Student: The target is a RelE/ParE family toxin from a type II toxin-antitoxin system of Campylobacterales. Where does this 66-residue minibinder sit on it?

Target: MVWNVEFVNEKAKSEFVELPQELLARGTRIIELLERKGNAVGEPHTKNIGDGLFEIRIKASNRIARSIYCYEVNKRIIVLLTFIKKSNKIPKNMLDLAKIKGF

Starting binder: MNMRAYTEAKNGKLVFVLVDDGERHTFEFTRAEARDLLRRIRGNPALYSFFMSEARKHPELGISDQ

Predicted structure:
Amino acid sequence: MVWNVEFVNEKAKSEFVELPQELLARGTRIIELLERKGNAVGEPHTKNIGDGLFEIRIKASNRIARSIYCYEVNKRIIVLLTFIKKSNKIPKNMLDLAKIKGF
Amino acid sequence: MNMRAYTEAKNGKLVFVLVDDGERHTFEFTRAEARDLLRRIRGNPALYSFFMSEARKHPELGISDQ
Repeated sequence: MVWNVEFVNEKAKSEFVELPQELLARGTRIIELLERKGNAVGEPHTKNIGDGLFEIRIKASNRIARSIYCYEVNKRIIVLLTFIKKSNKIPKNMLDLAKIKGF
Repeated sequence: MNMRAYTEAKNGKLVFVLVDDGERHTFEFTRAEARDLLRRIRGNPALYSFFMSEARKHPELGISDQ
């Protein structure tokens, strides 16, 4: 294990640990991957969103959560916030079938 | 159009606002938290520049770095 993942404050930590269990379990596995591989992780688990910010993509059942993080020196990662996406991005008709586990 | 980000000053805190697909998400930094983060990211030029630019928009908070 080479990378250290931290939360910027208690609110950021609470947002993550209070995720519903399926999302928390999936997110925890991705954080563990970041701890081992750091910036080598990439898609589908993480994505560069610009301005030095990155997102963790957490998918479980039909719900999606995102954690926003950044890199600090000395192989440190700082998680800034976590939220559950509302389903307004997924159109009812064509994308209801996007209920796919493991994304 | 992807995520967009900006900041607000509210109740003496720096409020980071993230808009993702029209949904607004916020997180707040106390002055102490913002100053600590700014110091920690000095080695990351892109992020430091971004955060400094946002902090300068709210001089009343006193968190921008010289």

Tutor: It covers hydrophobic strand residues, including the target's Leu53, Ile68, Leu80, Leu81 and Phe83, bordered by charged side chains. All structures and changes in binding here come from prediction, not measurement. Each trial is compared with the baseline, the best design so far.

Student: Do arginine in place of Glu23 and valine in place of Arg40 make predicted binding better or worse?

Tutor: Far worse. The binder's Glu23 meets the target's Lys86, while its Arg40 forms salt bridges with target Glu6 and Glu72. Losing those bridges may hurt, but the variant cannot be placed reliably, and neither substitution is isolated.

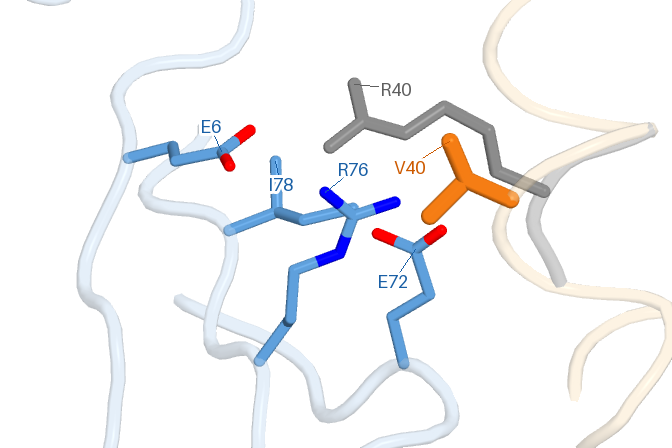
Valine in place of Arg40, overlaid on the earlier pose near target Glu6 and Glu72, with the old side chain gray, the new orange and target residues blue. Only one of the repeated predictions is pictured each time, with dashes for its possible hydrogen bonds; a bond that most other predictions lack is treated as absent in the text.

Student: Imagine serine in place of Leu18 and threonine in place of Asp20. How would predicted affinity compare?

Tutor: It is lower. On the binder's second strand, Leu18 rests against target Ile68 and Phe83, and Asp20 pairs with target Arg66 and Lys85. Hydrophobic bulk and charge go together, and the new pose is too uncertain to interpret.

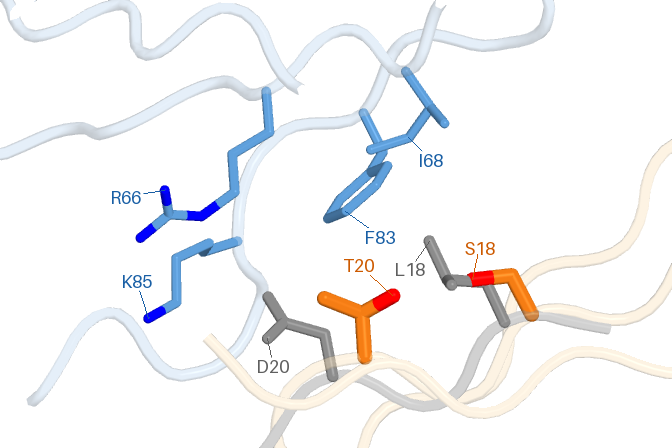
Serine in place of Leu18 and threonine in place of Asp20, near target Arg66, Ile68, Phe83 and Lys85.

Student: Does glutamate in place of Met1 weaken or strengthen the modelled association?

Tutor: Neither. This loop position makes no lasting contact with the target in either form, so the baseline stays.

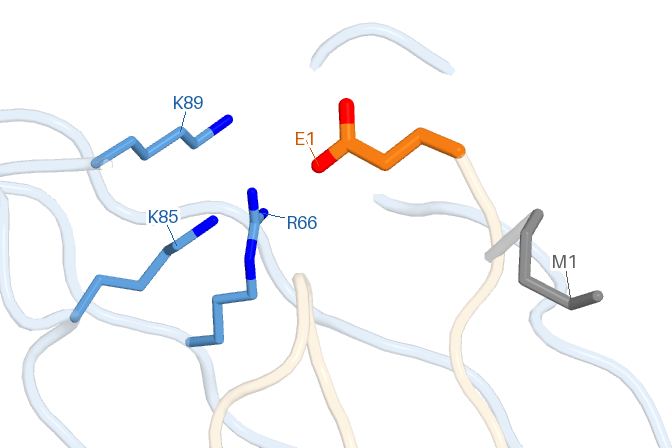
Glutamate in place of Met1, with the old binder overlaid on the new pose, near target Arg66, Lys85 and Lys89.

Student: A colleague expects poorer binding with asparagine in place of Phe27. Is that so?

Tutor: No, predicted binding is far stronger, and this becomes the baseline. On the binder's third strand, phenylalanine lies against target Leu80 and Leu81. Asparagine hydrogen-bonds to the target's Asn9 and Leu80 backbone and touches its Lys11. The binder's Phe16 also gains contact with target Ile68, Leu80 and Leu81, suggesting that the smaller residue lets the surfaces settle together.

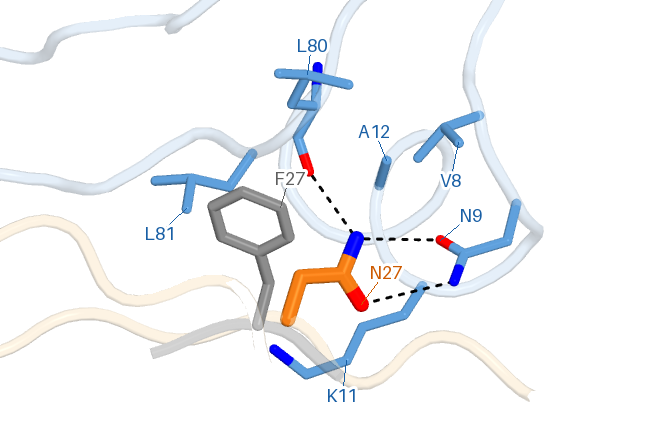
Asparagine in place of Phe27, near target Asn9, Lys11, Leu80 and Leu81.

Student: Is predicted binding better or worse with phenylalanine in place of Arg40?

Tutor: Worse. From the binder's first helix, the ring reaches target Arg76 and Ile78 but cannot form salt bridges with Glu6 and Glu72. That acidic pair apparently favors a positive partner.

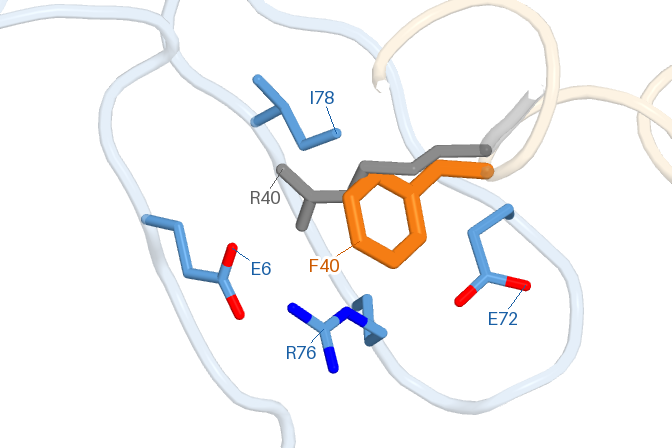
Phenylalanine in place of Arg40, near target Glu6, Glu72, Arg76 and Ile78.

Student: How would affinity compare with tyrosine in place of Asp20 and asparagine in place of Glu33?

Tutor: It is predicted to be far lower. Tyrosine hydrogen-bonds to target Glu55 and Arg66 but gives up the salt bridge to Lys85. In the binder's first helix, position 33 loses its hydrogen bond to target Asn9. Either loss could contribute.

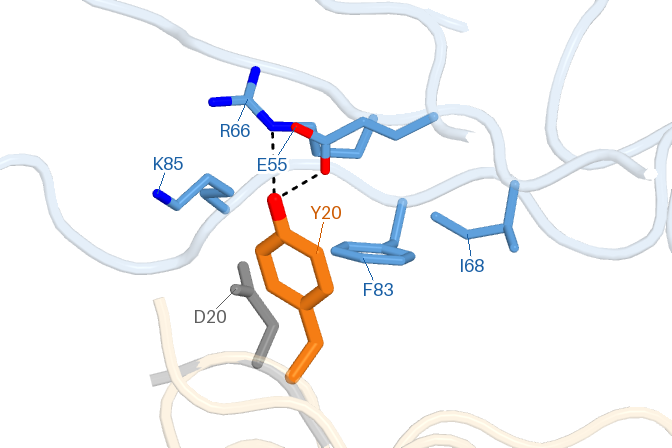
Tyrosine in place of Asp20, near target Glu55, Arg66, Phe83 and Lys85.

Student: Do glutamate in place of Thr26 and isoleucine in place of Asn27 weaken or strengthen the computed association?

Tutor: Neither, so the baseline stands. Binder position 26 loses a backbone hydrogen bond to target Lys11, while isoleucine trades asparagine's hydrogen bonds for packing against target Lys11, Ala12 and Leu81. Modest size may matter more than polarity at 27, although the two substitutions could offset each other.

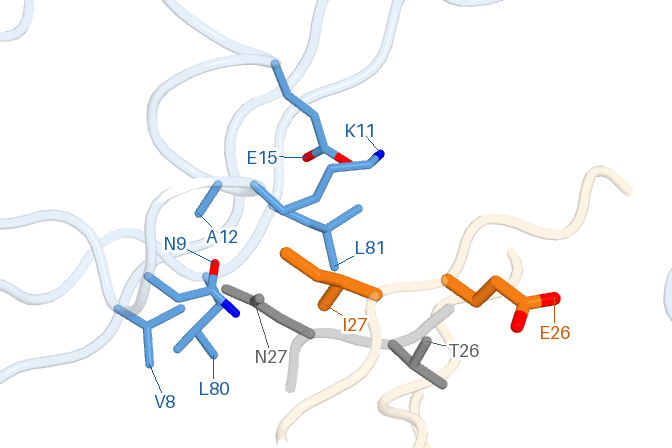
Glutamate in place of Thr26 and isoleucine in place of Asn27, near target Lys11, Ala12, Glu15 and Leu81.

Student: Is my colleague justified in expecting poorer binding with asparagine in place of Phe16 and glutamate in place of Asp20?

Tutor: Yes, predicted binding is far poorer. The binder's Phe16 covers target Leu53, Ile68, Leu80 and Leu81, whereas asparagine only grazes the last two. Glutamate pairs with target Arg66 and Lys85 but approaches the negative Glu55. Lost packing and repulsion are both plausible causes.

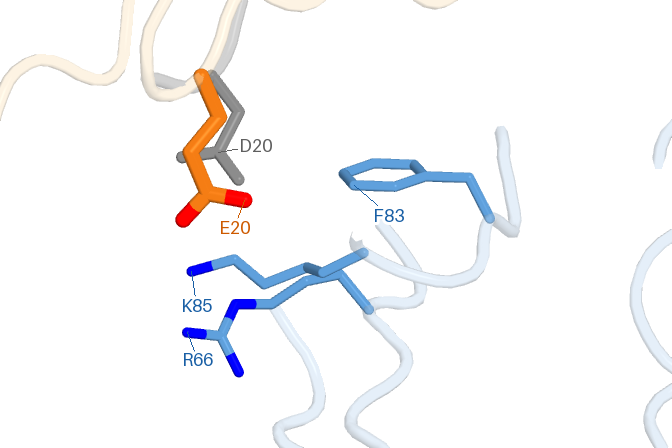
Glutamate in place of Asp20, near target Arg66, Phe83 and Lys85.

Student: Tell me whether threonine in place of Asp20, alone, makes modelled binding better or worse.

Tutor: Worse. Threonine keeps the contact with target Phe83 but loses the salt bridge to Lys85, which suggests that the charge matters.

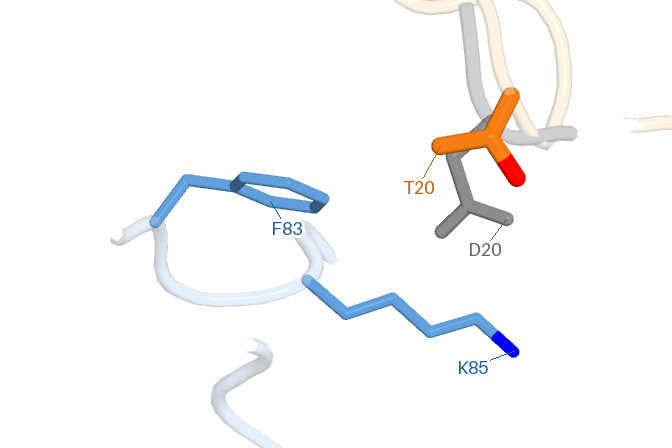
Threonine in place of Asp20, near target Phe83 and Lys85.

Student: Picture isoleucine in place of Phe29. What happens to predicted affinity?

Tutor: It falls. The ring on the binder's third strand rests on target Val8, while isoleucine only brushes Val8 and Asn9, probably lacking the reach.

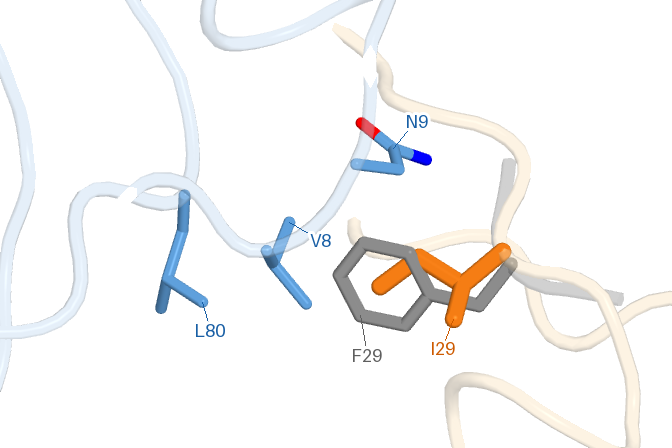
Isoleucine in place of Phe29, near target Val8, Asn9 and Leu80.

Student: Does tryptophan in place of Asp21 strengthen or weaken the predicted association?

Tutor: It does neither. This binder loop gives up a salt bridge to target Lys85 for a glancing contact. Perhaps that bridge is dispensable because the binder's Asp20 pairs with the same lysine.

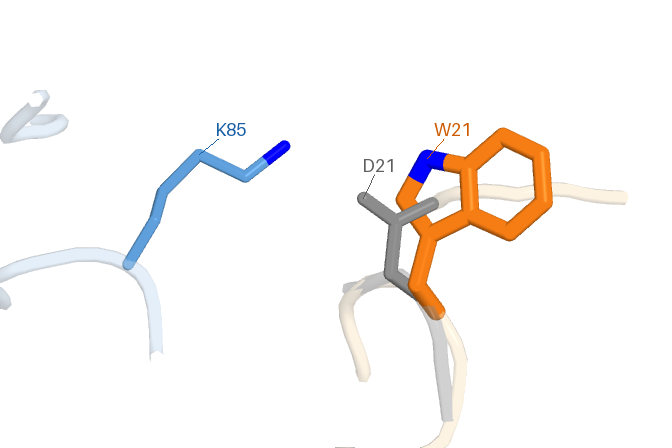
Tryptophan in place of Asp21, near target Lys85.

Student: My colleague suspects that aspartate in place of Ala5 with tyrosine in place of Leu47 binds more poorly. Do you agree?

Tutor: Yes, that is the prediction. On the binder's first strand, alanine just grazes target Leu53; aspartate sits against it, near the like-charged Asp51. In the second helix, tyrosine keeps leucine's contacts with target Gly52, Leu53 and Cys70 and adds Leu80, but binder Phe16 loses target Ile68. Repulsion or crowding could be responsible.

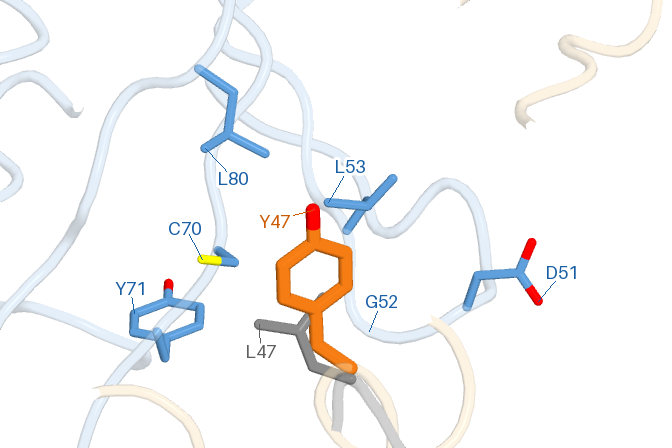
Tyrosine in place of Leu47, near target Gly52, Leu53, Cys70 and Leu80.

Student: Does arginine in place of Asn27 leave computed binding better or worse?

Tutor: Worse. Arginine gains a salt bridge to target Glu15 but loses the hydrogen bond to Asn9, and binder Thr26 loses its backbone bond to target Lys11. Like phenylalanine, it may be too large here.

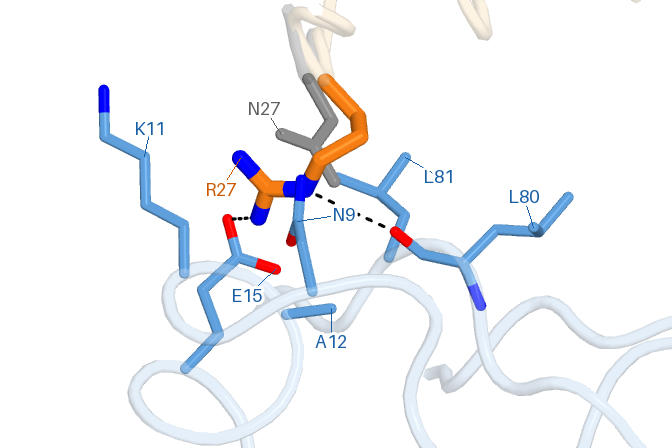
Arginine in place of Asn27, with the old binder overlaid on the new pose, near target Asn9, Lys11, Glu15 and Leu80.

Student: Suppose we have phenylalanine in place of Asp20 and isoleucine in place of Gly43. How does affinity compare?

Tutor: It is predicted to be far lower. The ring touches target Phe83 and Lys85 without a salt bridge, while isoleucine, in a binder loop, makes fuller contact with target Val73. The missing charge probably hurts, and losing glycine's flexibility might too.

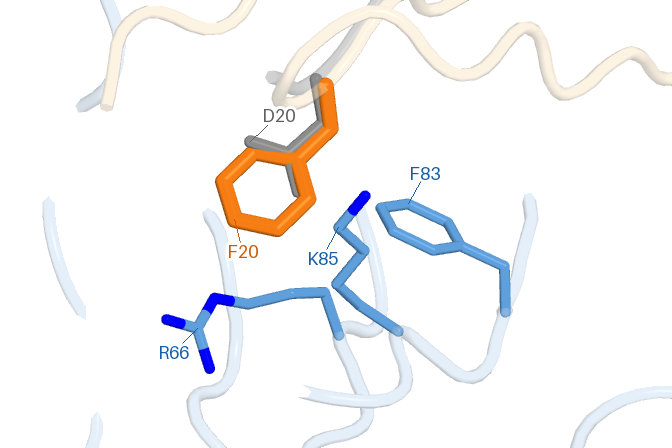
Phenylalanine in place of Asp20, near target Arg66, Phe83 and Lys85.

Student: Does lysine in place of Leu47 weaken or strengthen the modelled association?

Tutor: It weakens it. Leucine's packing against target Gly52, Leu53 and Cys70 gives way to faint contact with Asp51 and Gly52. A charge seems ill suited to this largely nonpolar patch.

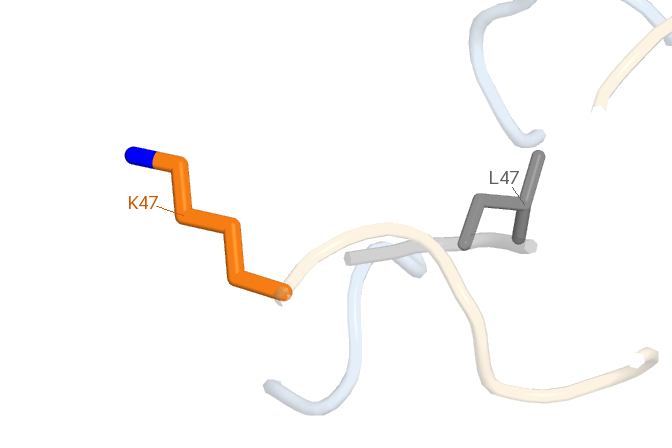
Lysine in place of Leu47, with the old binder overlaid on the new pose and no target residue close enough to draw.

Student: Is binding poorer, as my colleague expects, with isoleucine in place of Leu18 and alanine in place of Leu47?

Tutor: No, it is predicted to be stronger, and both enter the baseline. Isoleucine keeps target Ile68 and Phe83 and adds Leu81. Alanine touches only target Gly52, but the binder's Phe50, Leu37 and Asn27 gain target Leu53, Leu80 and Leu81, respectively. The fit may be closer, though neither substitution can be credited alone.

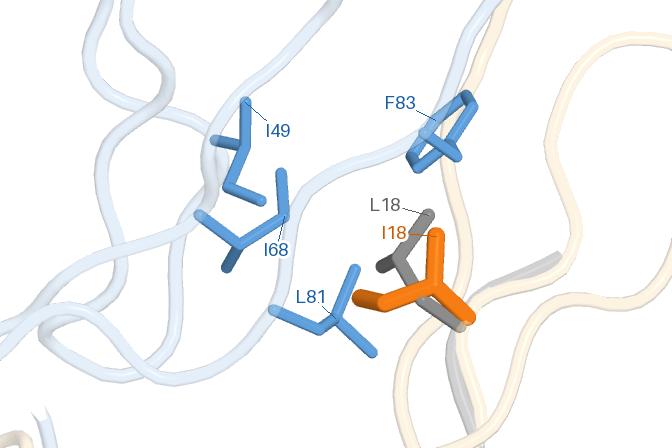
Isoleucine in place of Leu18, near target Ile49, Ile68, Leu81 and Phe83.

Student: Is predicted binding better or worse with lysine in place of Ile18?

Tutor: About equal, so isoleucine stays. Lysine keeps target Ile68 but loses Leu81 and Phe83, while binder His25 picks up Leu81. The contacts do not fully explain this tolerance.

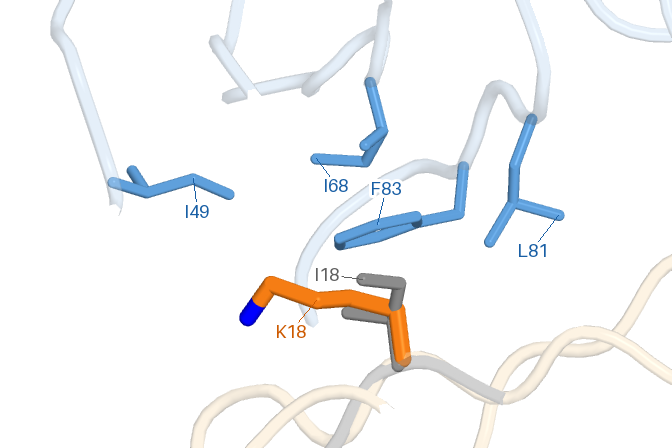
Lysine in place of Ile18, near target Ile49, Ile68, Leu81 and Phe83.

Student: Which design comes out best overall?

Tutor: The one carrying Ile18, Asn27 and Ala47, which has a confidently modelled interface and is predicted to bind far better than the start: MNMRAYTEAKNGKLVFVIVDDGERHTNEFTRAEARDLLRRIRGNPAAYSFFMSEARKHPELGISDQ

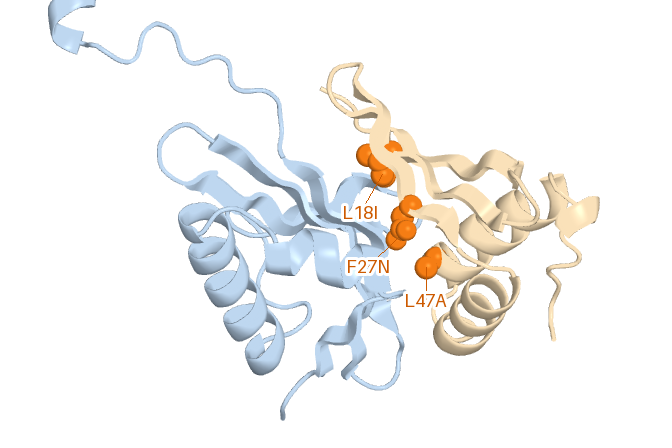
The final complex, with the target pale blue, the binder pale orange and its Ile18, Asn27 and Ala47 side chains as orange spheres.

Student: What does this target want from a binder?

Tutor: The predictions favor hydrophobic cover for the target's strands, supplied by binder Phe16, Ile18, Leu37, Phe50 and Phe51, although position 18 tolerates lysine. They also favor the binder's Phe29 against target Val8, and a compact residue at 27, such as asparagine, over phenylalanine or arginine. At the edges, they favor binder Asp20 facing target Lys85 and binder Arg40 facing target Glu6 and Glu72. Binder positions 1 and 21 look permissive, and alanine suits 47, at least alongside Ile18. The predictions argue against removing the charges at 20 and 40, shrinking the ring at 29 and probably at 16, or putting lysine at 47.